# A nanobody against a Clostridium DUF2750 protein

The nanobody covers a mixed surface on the DUF2750 domain-containing protein from Clostridium sp., where a helix lies beside strands and loops. Tryptophans and aliphatic side chains make this patch partly hydrophobic, while aspartates and exposed backbone offer polar partners.

Target sequence: MREDLELQVSAQERYDMFIGGIVESGVVWGLKNAESGVWAVAPSNNFEDTGSMLFWSKKEVAEKCIEDEWADYTATSIPVEVFMENWLVGLDGDGLLVGVNWNSDLVGVEVEPIDLLEDIEALIDKLNNL

Starting nanobody: QVQLVESGGGLVQAGGSLRLSCAASGSISGFNLWGWYRQAPGKQRELVAAIFSDGRTLYADSVKGRFTISRDNAKNTVYLQMNSLKPGDTAVYYCNLFQIVGGTRVDYWGQGTQVTVSS

Predicted starting complex, target first:
Amino acid sequence: MREDLELQVSAQERYDMFIGGIVESGVVWGLKNAESGVWAVAPSNNFEDTGSMLFWSKKEVAEKCIEDEWADYTATSIPVEVFMENWLVGLDGDGLLVGVNWNSDLVGVEVEPIDLLEDIEALIDKLNNL
Amino acid sequence: QVQLVESGGGLVQAGGSLRLSCAASGSISGFNLWGWYRQAPGKQRELVAAIFSDGRTLYADSVKGRFTISRDNAKNTVYLQMNSLKPGDTAVYYCNLFQIVGGTRVDYWGQGTQVTVSS
């Protein structure tokens, strides 16, 4: 997958890149307002009355959204274990969705947090296997 | 560090209305989502309505058009206006907000307030 072509590859390819990327690097990137501490939530692409919290596998891709949508925000890393055990569990309880490796036009895969958790766990299990 | 106090629950006839309040004390700057969950006997807790720090709202499908969430920033309080109540709305209603502190999600819960809708 060509990283500087991320905006030109399919949403599903960017989703797969997210899963592999965060497992390899051990971190997930989100956008945090440095002053308020609030993390970015976009309107859901699929549901009118909910939001998607946005995450990226690479800092540089998250930063393109700062240029276009969230100028007061900073790309901020989250350890993948905290993301899985704490963030995704909480978002599932809220009925919020997750936008995964969206491009700067806010286009990408939107999934339920539990479905994303299962996909990450499946890759980790595959890689850890004894 | 954040305390949430609910009020406004009670017994009401089907078709009636109630307004719940949730007052926060402590520092709530940086909350991402603040709102209401409910739990009926034998069921899992479910989201009812919530408000993002930027004022956008979200609602469970079962309450859309009947319930309205609002926030009074000066009073550090969120309200849930519940109209056209149905027996199926009977539950304990909990106020919740979450903040992200040091990269970790931290949730604060109230003790809950009972809403009972008679048929």
């Amino acid at each position: 997958m060509r990283e500087d072509l991320e905006l030109q590859v399919s949403a599903q390819e960017r989703y797969d890149m997210f899963i592999g990327g965060i497992v390899e690097s051990g971190v997930v990137w989100g956008l945090k307002n440095a002053e308020s501490g609030v993390w970015a939530v976009a309107p859901s692409n699929n549901f009118e009355d909910t939001g998607s919290m946005l995450f990226w596998s690479k800092k540089e891709v998250a930063e393109k959204c700062i240029e276009d949508e969230w100028a007061d925000y900073t790309a901020t890393s989250i350890p993948v274990e905290v993301f899985m055990e704490n963030w995704l569990v909480g978002l599932d309880g809220d009925g919020l969705l997750v936008g995964v490796n969206w491009n700067s036009d806010l286009v990408g895969v939107e999934v339920e947090p539990i479905d994303l958790l299962e996909d990450i766990e499946a890759l980790i299990d595959k890689l850890n296997n004894l | 560090q954040v305390q949430l106090v609910e009020s406004g629950g009670g017994l009401v006839q089907a078709g009636g209305s109630l307004r719940l309040s949730c007052a926060a004390s402590g520092s709530i700057s940086g909350f991402n989502l603040w709102g209401w969950y409910r739990q009926a006997p034998g069921k899992q807790r479910e989201l009812v309505a919530a408000i993002f720090s930027d004022g956008r709202t979200l609602y469970a499908d079962s309450v859309k058009g009947r319930f309205t969430i609002s926030r009074d920033n000066a009073k550090n309080t969120v309200y849930l206006q519940m109209n056209s109540l149905k027996p199926g709305d009977t539950a304990v209603y909990y106020c919740n907000l979450f903040q992200i502190v040091g990269g970790t999600r931290v949730d604060y819960w109230g003790q809950g307030t009972q809403v009972t809708v008679s048929s």

Numbering runs sequentially along each chain and follows no antibody scheme. Every structure and change in binding described here is a prediction, not a measurement. Each mutant is made from the best design so far, the incumbent, and compared with it. All mutations are in the binder.

## Ser53 to Lys and Arg105 to Lys

Ser53 in CDR2 grazes target Val38. Arg105 in CDR3 hydrogen-bonds with target Asn86 and Gly90 and forms a salt bridge with Asp94. Together, these mutations yield a much looser predicted binder. The mutant has no reliable placement. Lysine may be unable to reproduce arginine's hydrogen bonds, but either mutation could be responsible.

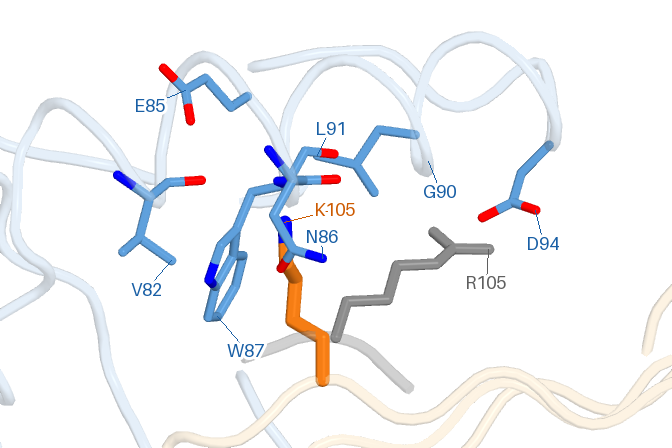
Arg105 to Lys on the earlier pose, with the old side chain gray, the new one orange, and target residues including Asn86, Gly90 and Asp94 blue. Only one of the repeated predictions is pictured each time, with dashes for its possible hydrogen bonds; the text goes by what most predictions agree on, which may be fewer bonds.

## Thr104 to Ser

Thr104 in CDR3 lightly touches Val82, Asn86 and Trp87 on the target helix. Serine makes predicted binding much weaker. It keeps no consistent contact. Threonine's branched side chain may help shape the loop, since such faint contacts hardly explain the loss.

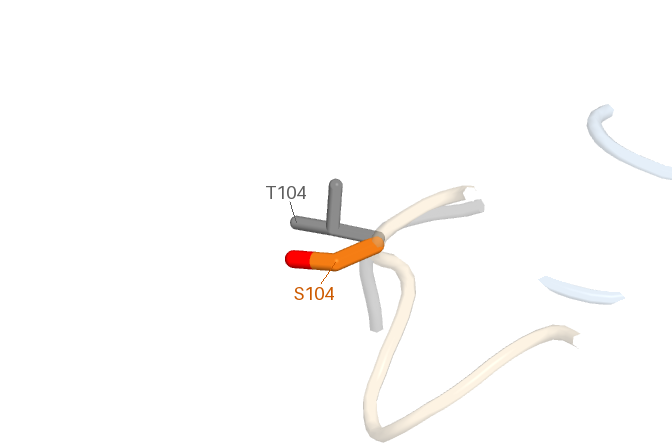
Thr104 to Ser on the mutant's pose, with no target residue near enough to draw.

## Phe98 to Arg

Phe98 in CDR3 just reaches target Asp94. The arginine mutant is likely to bind far less avidly than the incumbent. No dependable complex emerges. Despite the nearby aspartate, a charge may be costly so close to target Leu91 and Leu96.

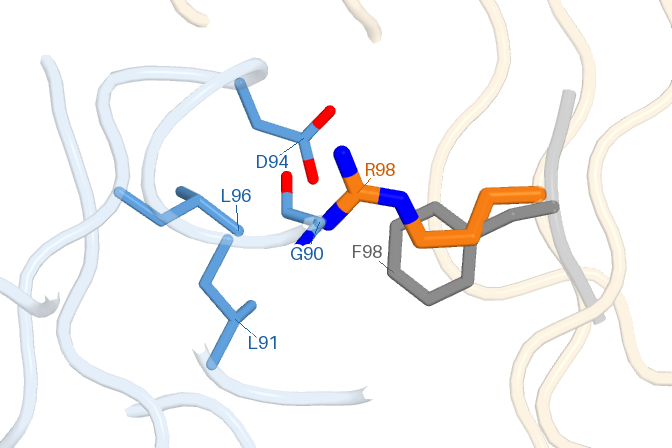
Phe98 to Arg on the earlier pose, beside target Gly90, Leu91, Asp94 and Leu96.

## Arg56 to Thr

Arg56 in CDR2 hydrogen-bonds to the backbone of target Val41. Threonine is predicted to be strongly unfavorable for binding. The mutant's position is uncertain, and its short side chain probably cannot reach that strand.

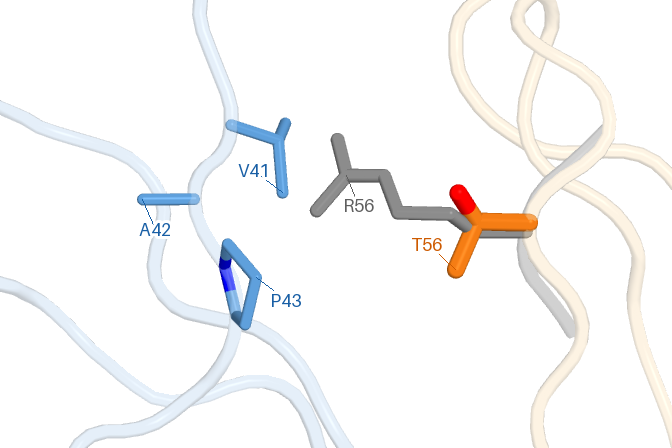
Arg56 to Thr, with target Val41, Ala42 and Pro43.

## Tyr59 to Phe

Tyr59 in CDR2 brushes target Asp49. With phenylalanine, the modelled interface is plausibly as stable as before, and the incumbent stays. The same faint contact remains, suggesting that the hydroxyl contributes little.

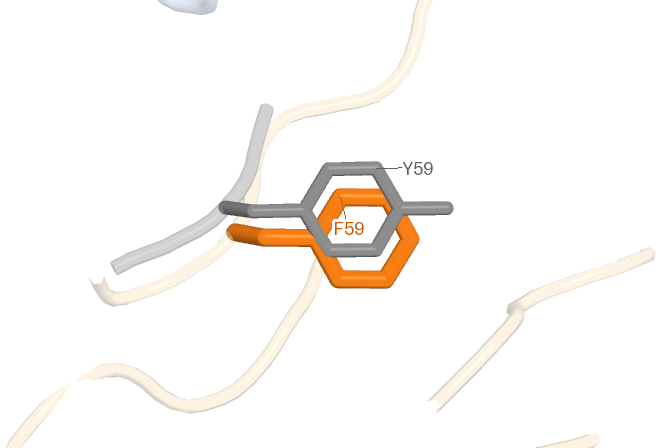
Tyr59 to Phe, with no target residue near enough to draw.

## Asn32 to Asp

Asn32 in CDR1 rests against target Trp39 and hydrogen-bonds to its backbone. Set against the incumbent, the aspartate mutant is far inferior in predicted binding. It finds no convincing pose. Aspartate has a similar shape, so the likely cause is the added charge or the loss of the amide's hydrogen-bond donor.

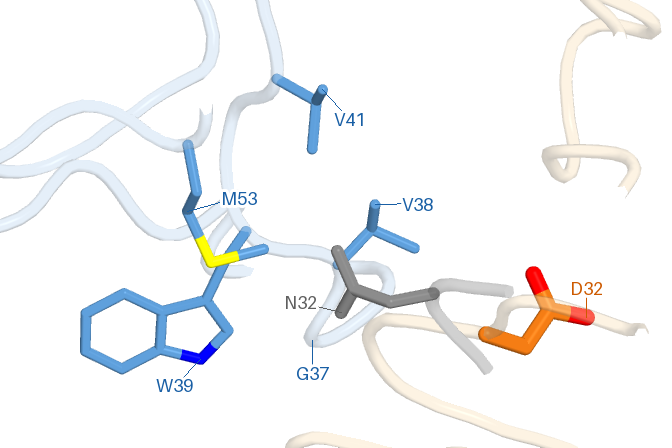
Asn32 to Asp on the earlier pose, near target Val38, Trp39 and Val41.

## Arg105 to Leu

Arg105 lies against target Gly90, bonds to its backbone and pairs with Asp94. Leucine here yields a much looser predicted binder. Its contacts cannot be assigned reliably, but a nonpolar side chain can supply neither polar interaction, which probably explains the loss.

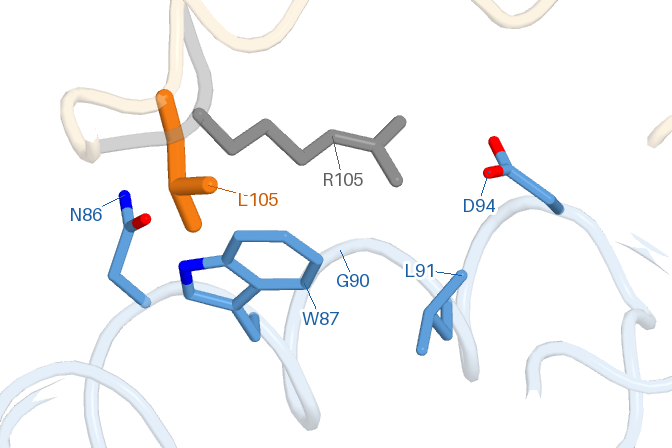
Arg105 to Leu on the earlier pose, facing target Asn86, Gly90 and Asp94.

## Arg56 to Met and Thr104 to His

Arg56 bonds to the backbone of target Val41, while Thr104 skims the target helix. The two mutations make computed binding much weaker. The binding geometry is unresolved. Methionine cannot donate arginine's hydrogen bond, and histidine may disturb CDR3, but their effects cannot be separated.

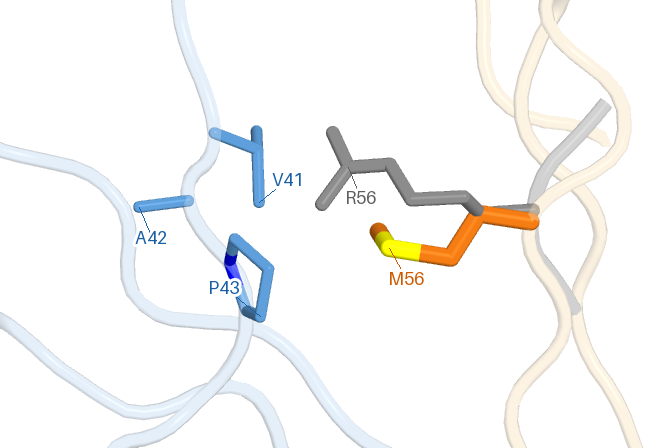
Arg56 to Met on the earlier pose, with target Val41, Ala42 and Pro43.

## Asn32 to Ser and Ser53 to Asp

Asn32 engages target Trp39, and Ser53 sits at the edge of target Val38. This mutant is expected to bind far less avidly than the incumbent. It cannot be placed with confidence. Serine may be too short to reach the Trp39 backbone, though the new charge at position 53 could also matter.

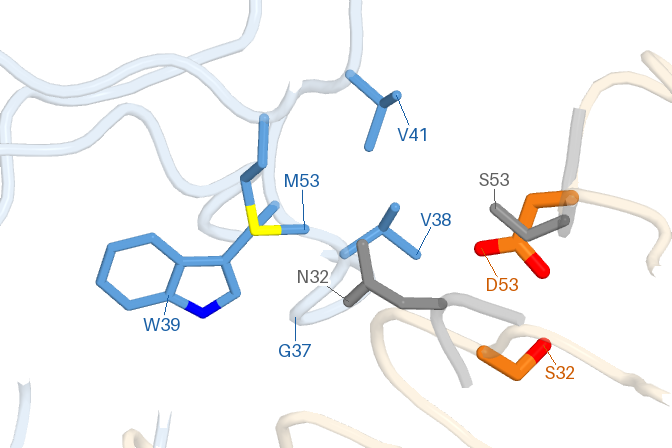
Asn32 to Ser and Ser53 to Asp on the earlier pose, near target Val38, Trp39 and Val41.

## Leu58 to Ile and Gly103 to Glu

Leu58 in CDR2 lightly touches target Asp49, Thr50, Asp94 and Leu96. Gly103 in CDR3 hydrogen-bonds through its backbone to target Trp87. The pair of mutations is predicted to be favorable for binding, and this mutant becomes the incumbent.

Ile58 settles against target Asp49 and Thr50. Glu103 keeps the backbone bond and adds contact with target Pro79, while binder Phe98 now presses on target Asp94. Closer packing or a less flexible CDR3 could explain the gain, but this comparison cannot credit either mutation alone.

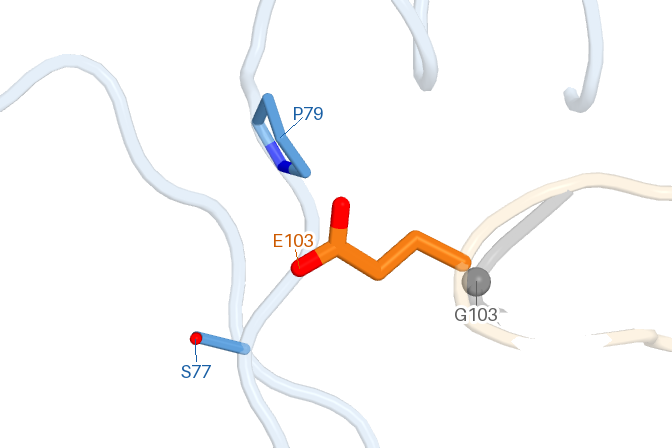
Gly103 to Glu, with target Ser77 and Pro79.

## Arg105 to Gly

Arg105 links CDR3 to target Asn86, Gly90 and Asp94. With glycine, the modelled interface is plausibly far less stable. The nanobody adopts another pose, in which Gly105 only grazes target Ala122. As with leucine, losing the guanidinium group probably releases the hold on the helix.

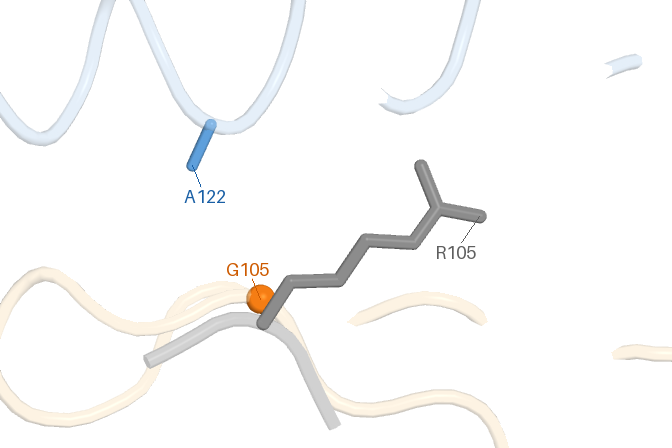
Arg105 to Gly on the mutant's pose, beside target Ala122.

## Gly30 to Phe and Phe52 to Glu

Gly30 in CDR1 skims the target loop from Ser36 to Val38. Phe52 in CDR2 lies against target Val41 and Leu96. Compared with the incumbent, the double mutant shows far inferior predicted binding. No trustworthy pose results. Glutamate is probably a poor partner for those hydrophobic residues, and a ring at position 30 may also crowd the loop.

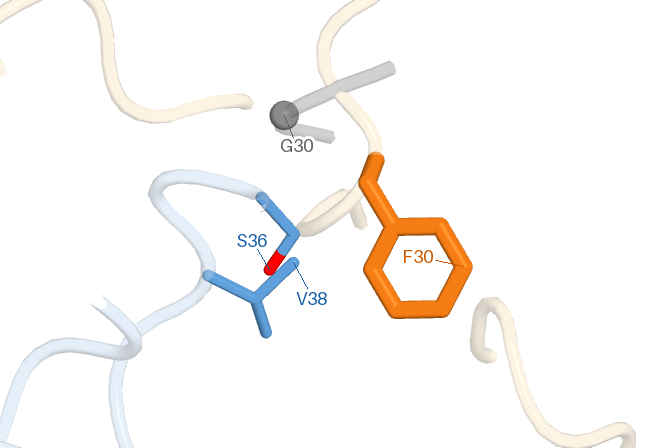
Gly30 to Phe on the earlier pose, with target Ser36 and Val38.

## Ile100 to Pro

Ile100 in CDR3 contacts target Trp39 and Trp87. Proline, placed in this binder, yields a tighter predicted complex and is carried forward in the new incumbent.

Pro100 keeps both tryptophan contacts. Binder Phe98 shifts its packing from target Asp94 to Met53 and Trp87, and binder Arg105 also gains contact with Trp87. Proline restricts the backbone and often fits well against aromatic faces. It may set CDR3 in a shape that gives Phe98 more suitable, hydrophobic partners.

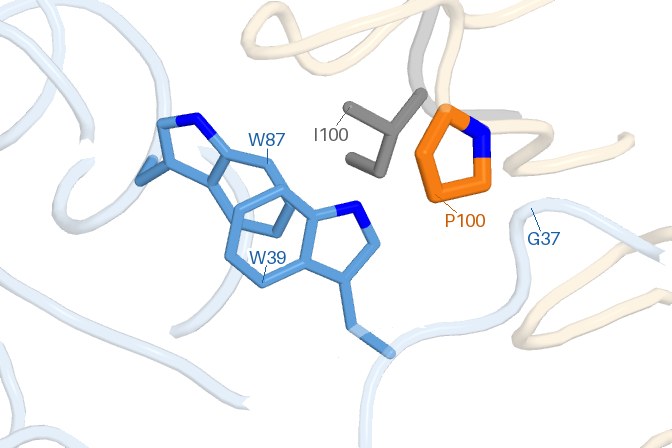
Ile100 to Pro, with target Gly37, Trp39 and Trp87.

## Gly30 to Ser and Asn32 to Ile

Gly30 brushes target Ser36 and Val38, and Asn32 bonds to the backbone of target Trp39. These mutations make predicted binding much weaker. The nanobody relocates, with Ser30 meeting target Gln12, Glu13 and Asp16, and Ile32 lying against Asp16, Ile19 and Leu123. Loss of the amide is a plausible cause shared with the other Asn32 mutants, although Ser30 may contribute.

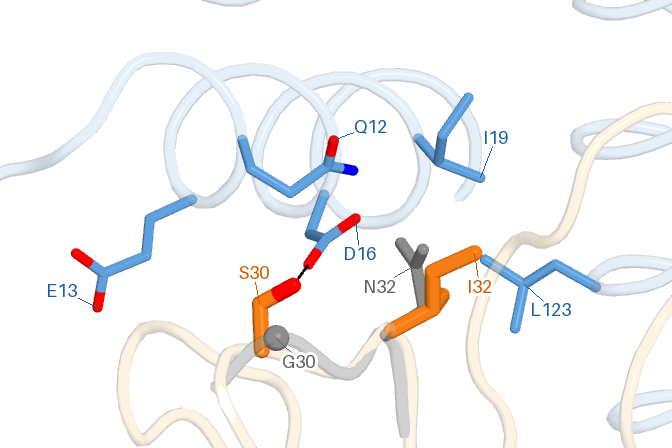
Gly30 to Ser and Asn32 to Ile on the mutant's pose, with target Gln12, Glu13, Asp16, Ile19 and Leu123.

## Phe31 to Tyr and Arg105 to Tyr

Phe31 in CDR1 just reaches target Val38. Arg105 rests on target Trp87 and Gly90 and keeps its hydrogen bonds and salt bridge. The mutant is expected to bind far less avidly than the incumbent. Its placement is unreliable. Tyrosine cannot form the salt bridge to target Asp94, a likely cost, though the effect of Tyr31 is not isolated.

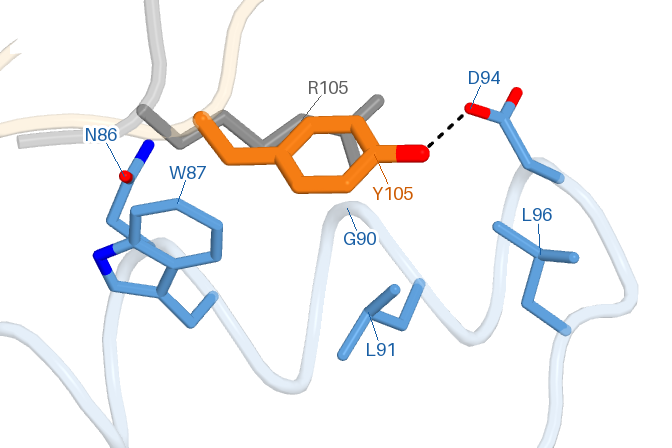
Arg105 to Tyr, near target Asn86, Trp87, Gly90 and Asp94.

## Ile58 to Leu

Ile58 sits against target Asp49 and Thr50. Restoring the original leucine is predicted to be neutral for binding, so the incumbent keeps isoleucine. Leu58 retains close contact with Thr50 alone, suggesting that packing against Asp49 matters little at this position.

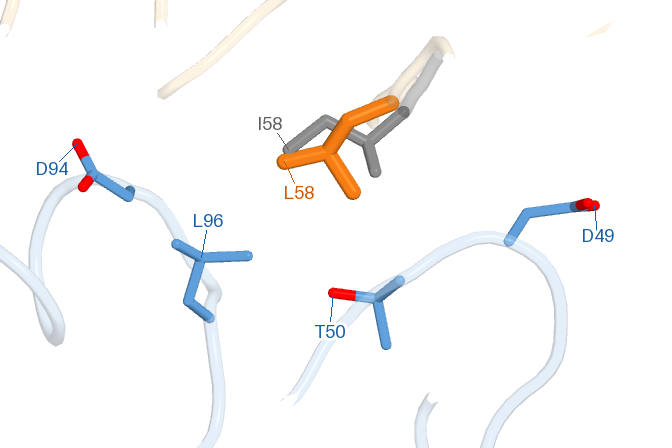
Ile58 to Leu, with target Asp49, Thr50, Asp94 and Leu96.

## Glu103 to Gly

In the incumbent, Glu103 lies against target Ile78 and bonds through its backbone to Trp87. After the return to glycine, the computed interface is plausibly far less stable. The pose changes, and Gly103 has no lasting target contact.

Together with the neutral reversion at position 58, this points to Glu103 as the useful half of the earlier pair. Glycine does support the Trp87 bond in the starting design, so the size of this loss may depend on the loop also containing Pro100.

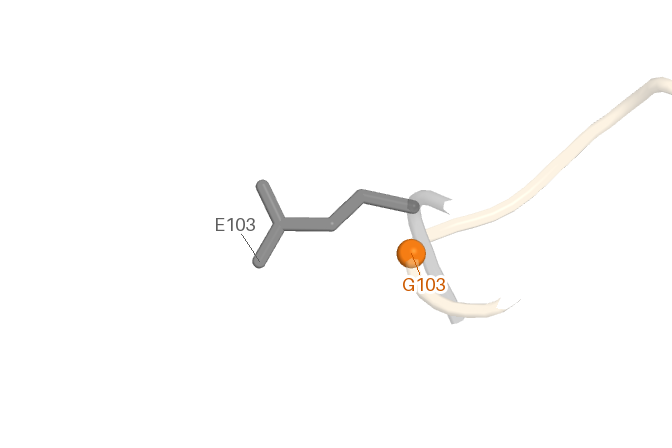
Glu103 to Gly on the mutant's pose, with no target residue near enough to draw.

## Ser53 to Trp

Ser53 makes glancing contact with target Val38. Set against the incumbent, the tryptophan mutant is about equal in predicted binding, and serine stays. Trp53 lies more fully against Val38, so there appears to be room for a large side chain but little reward for filling it.

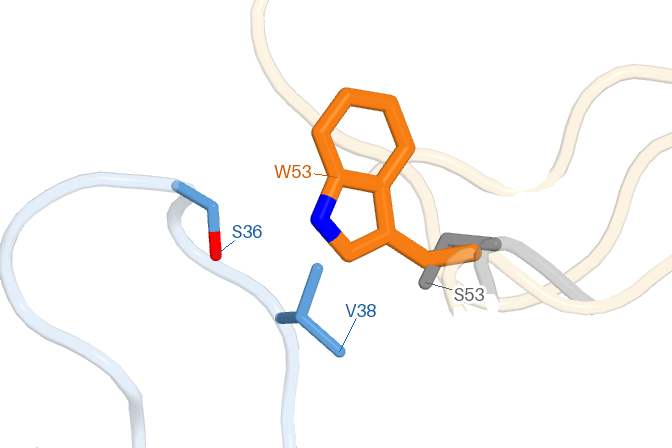
Ser53 to Trp, with target Ser36 and Val38.

## The design with Ile58, Pro100 and Glu103

The best design overall carries Leu58 to Ile, Ile100 to Pro and Gly103 to Glu. It is predicted to bind far better than the starting nanobody, and its interface is modelled with confidence.

Final nanobody: QVQLVESGGGLVQAGGSLRLSCAASGSISGFNLWGWYRQAPGKQRELVAAIFSDGRTIYADSVKGRFTISRDNAKNTVYLQMNSLKPGDTAVYYCNLFQPVGETRVDYWGQGTQVTVSS

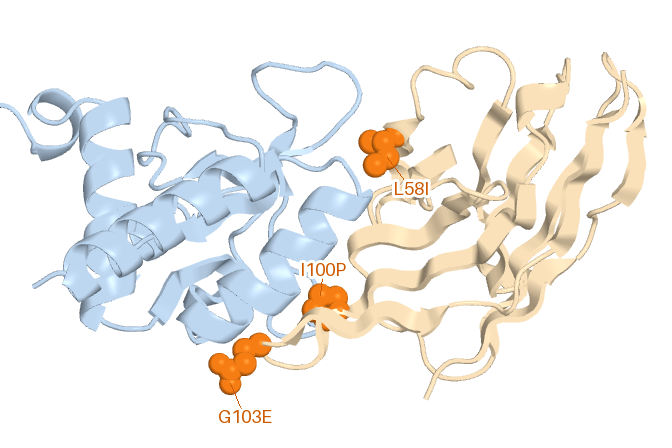
The whole final complex, with the target pale blue, the binder pale orange and the side chains at mutated positions 58, 100 and 103 as orange spheres.

## What this target wants from a binder

The predictions favor a hydrophobic center held in place by specific polar side chains. On the binder, Asn32 supplies an amide for the backbone of target Trp39, Arg56 a long donor for the backbone of Val41, and Arg105 a guanidinium group for Gly90 and Asp94. At each of these positions, a single substitution is enough to weaken predicted binding sharply.

In CDR3, the predictions favor Phe98 against target Met53 and Trp87, and Pro100 against Trp39 and Trp87. They also prefer glutamate to glycine at 103 and threonine to serine at 104, possibly for the sake of loop shape. Binder Phe52 covers target Val41 and Leu96, although its only test is in a double mutant. Binder Leu33 and Tyr37 meet target Asp94, and binder Lys64 pairs with target Asp49, but these contacts are untested.

There is latitude at the binder's edges, for serine or tryptophan at 53, leucine or isoleucine at 58, and tyrosine or phenylalanine at 59. The predictions argue against removing the key hydrogen-bond donors, putting arginine in place of Phe98, or introducing glycine at 103 or 105.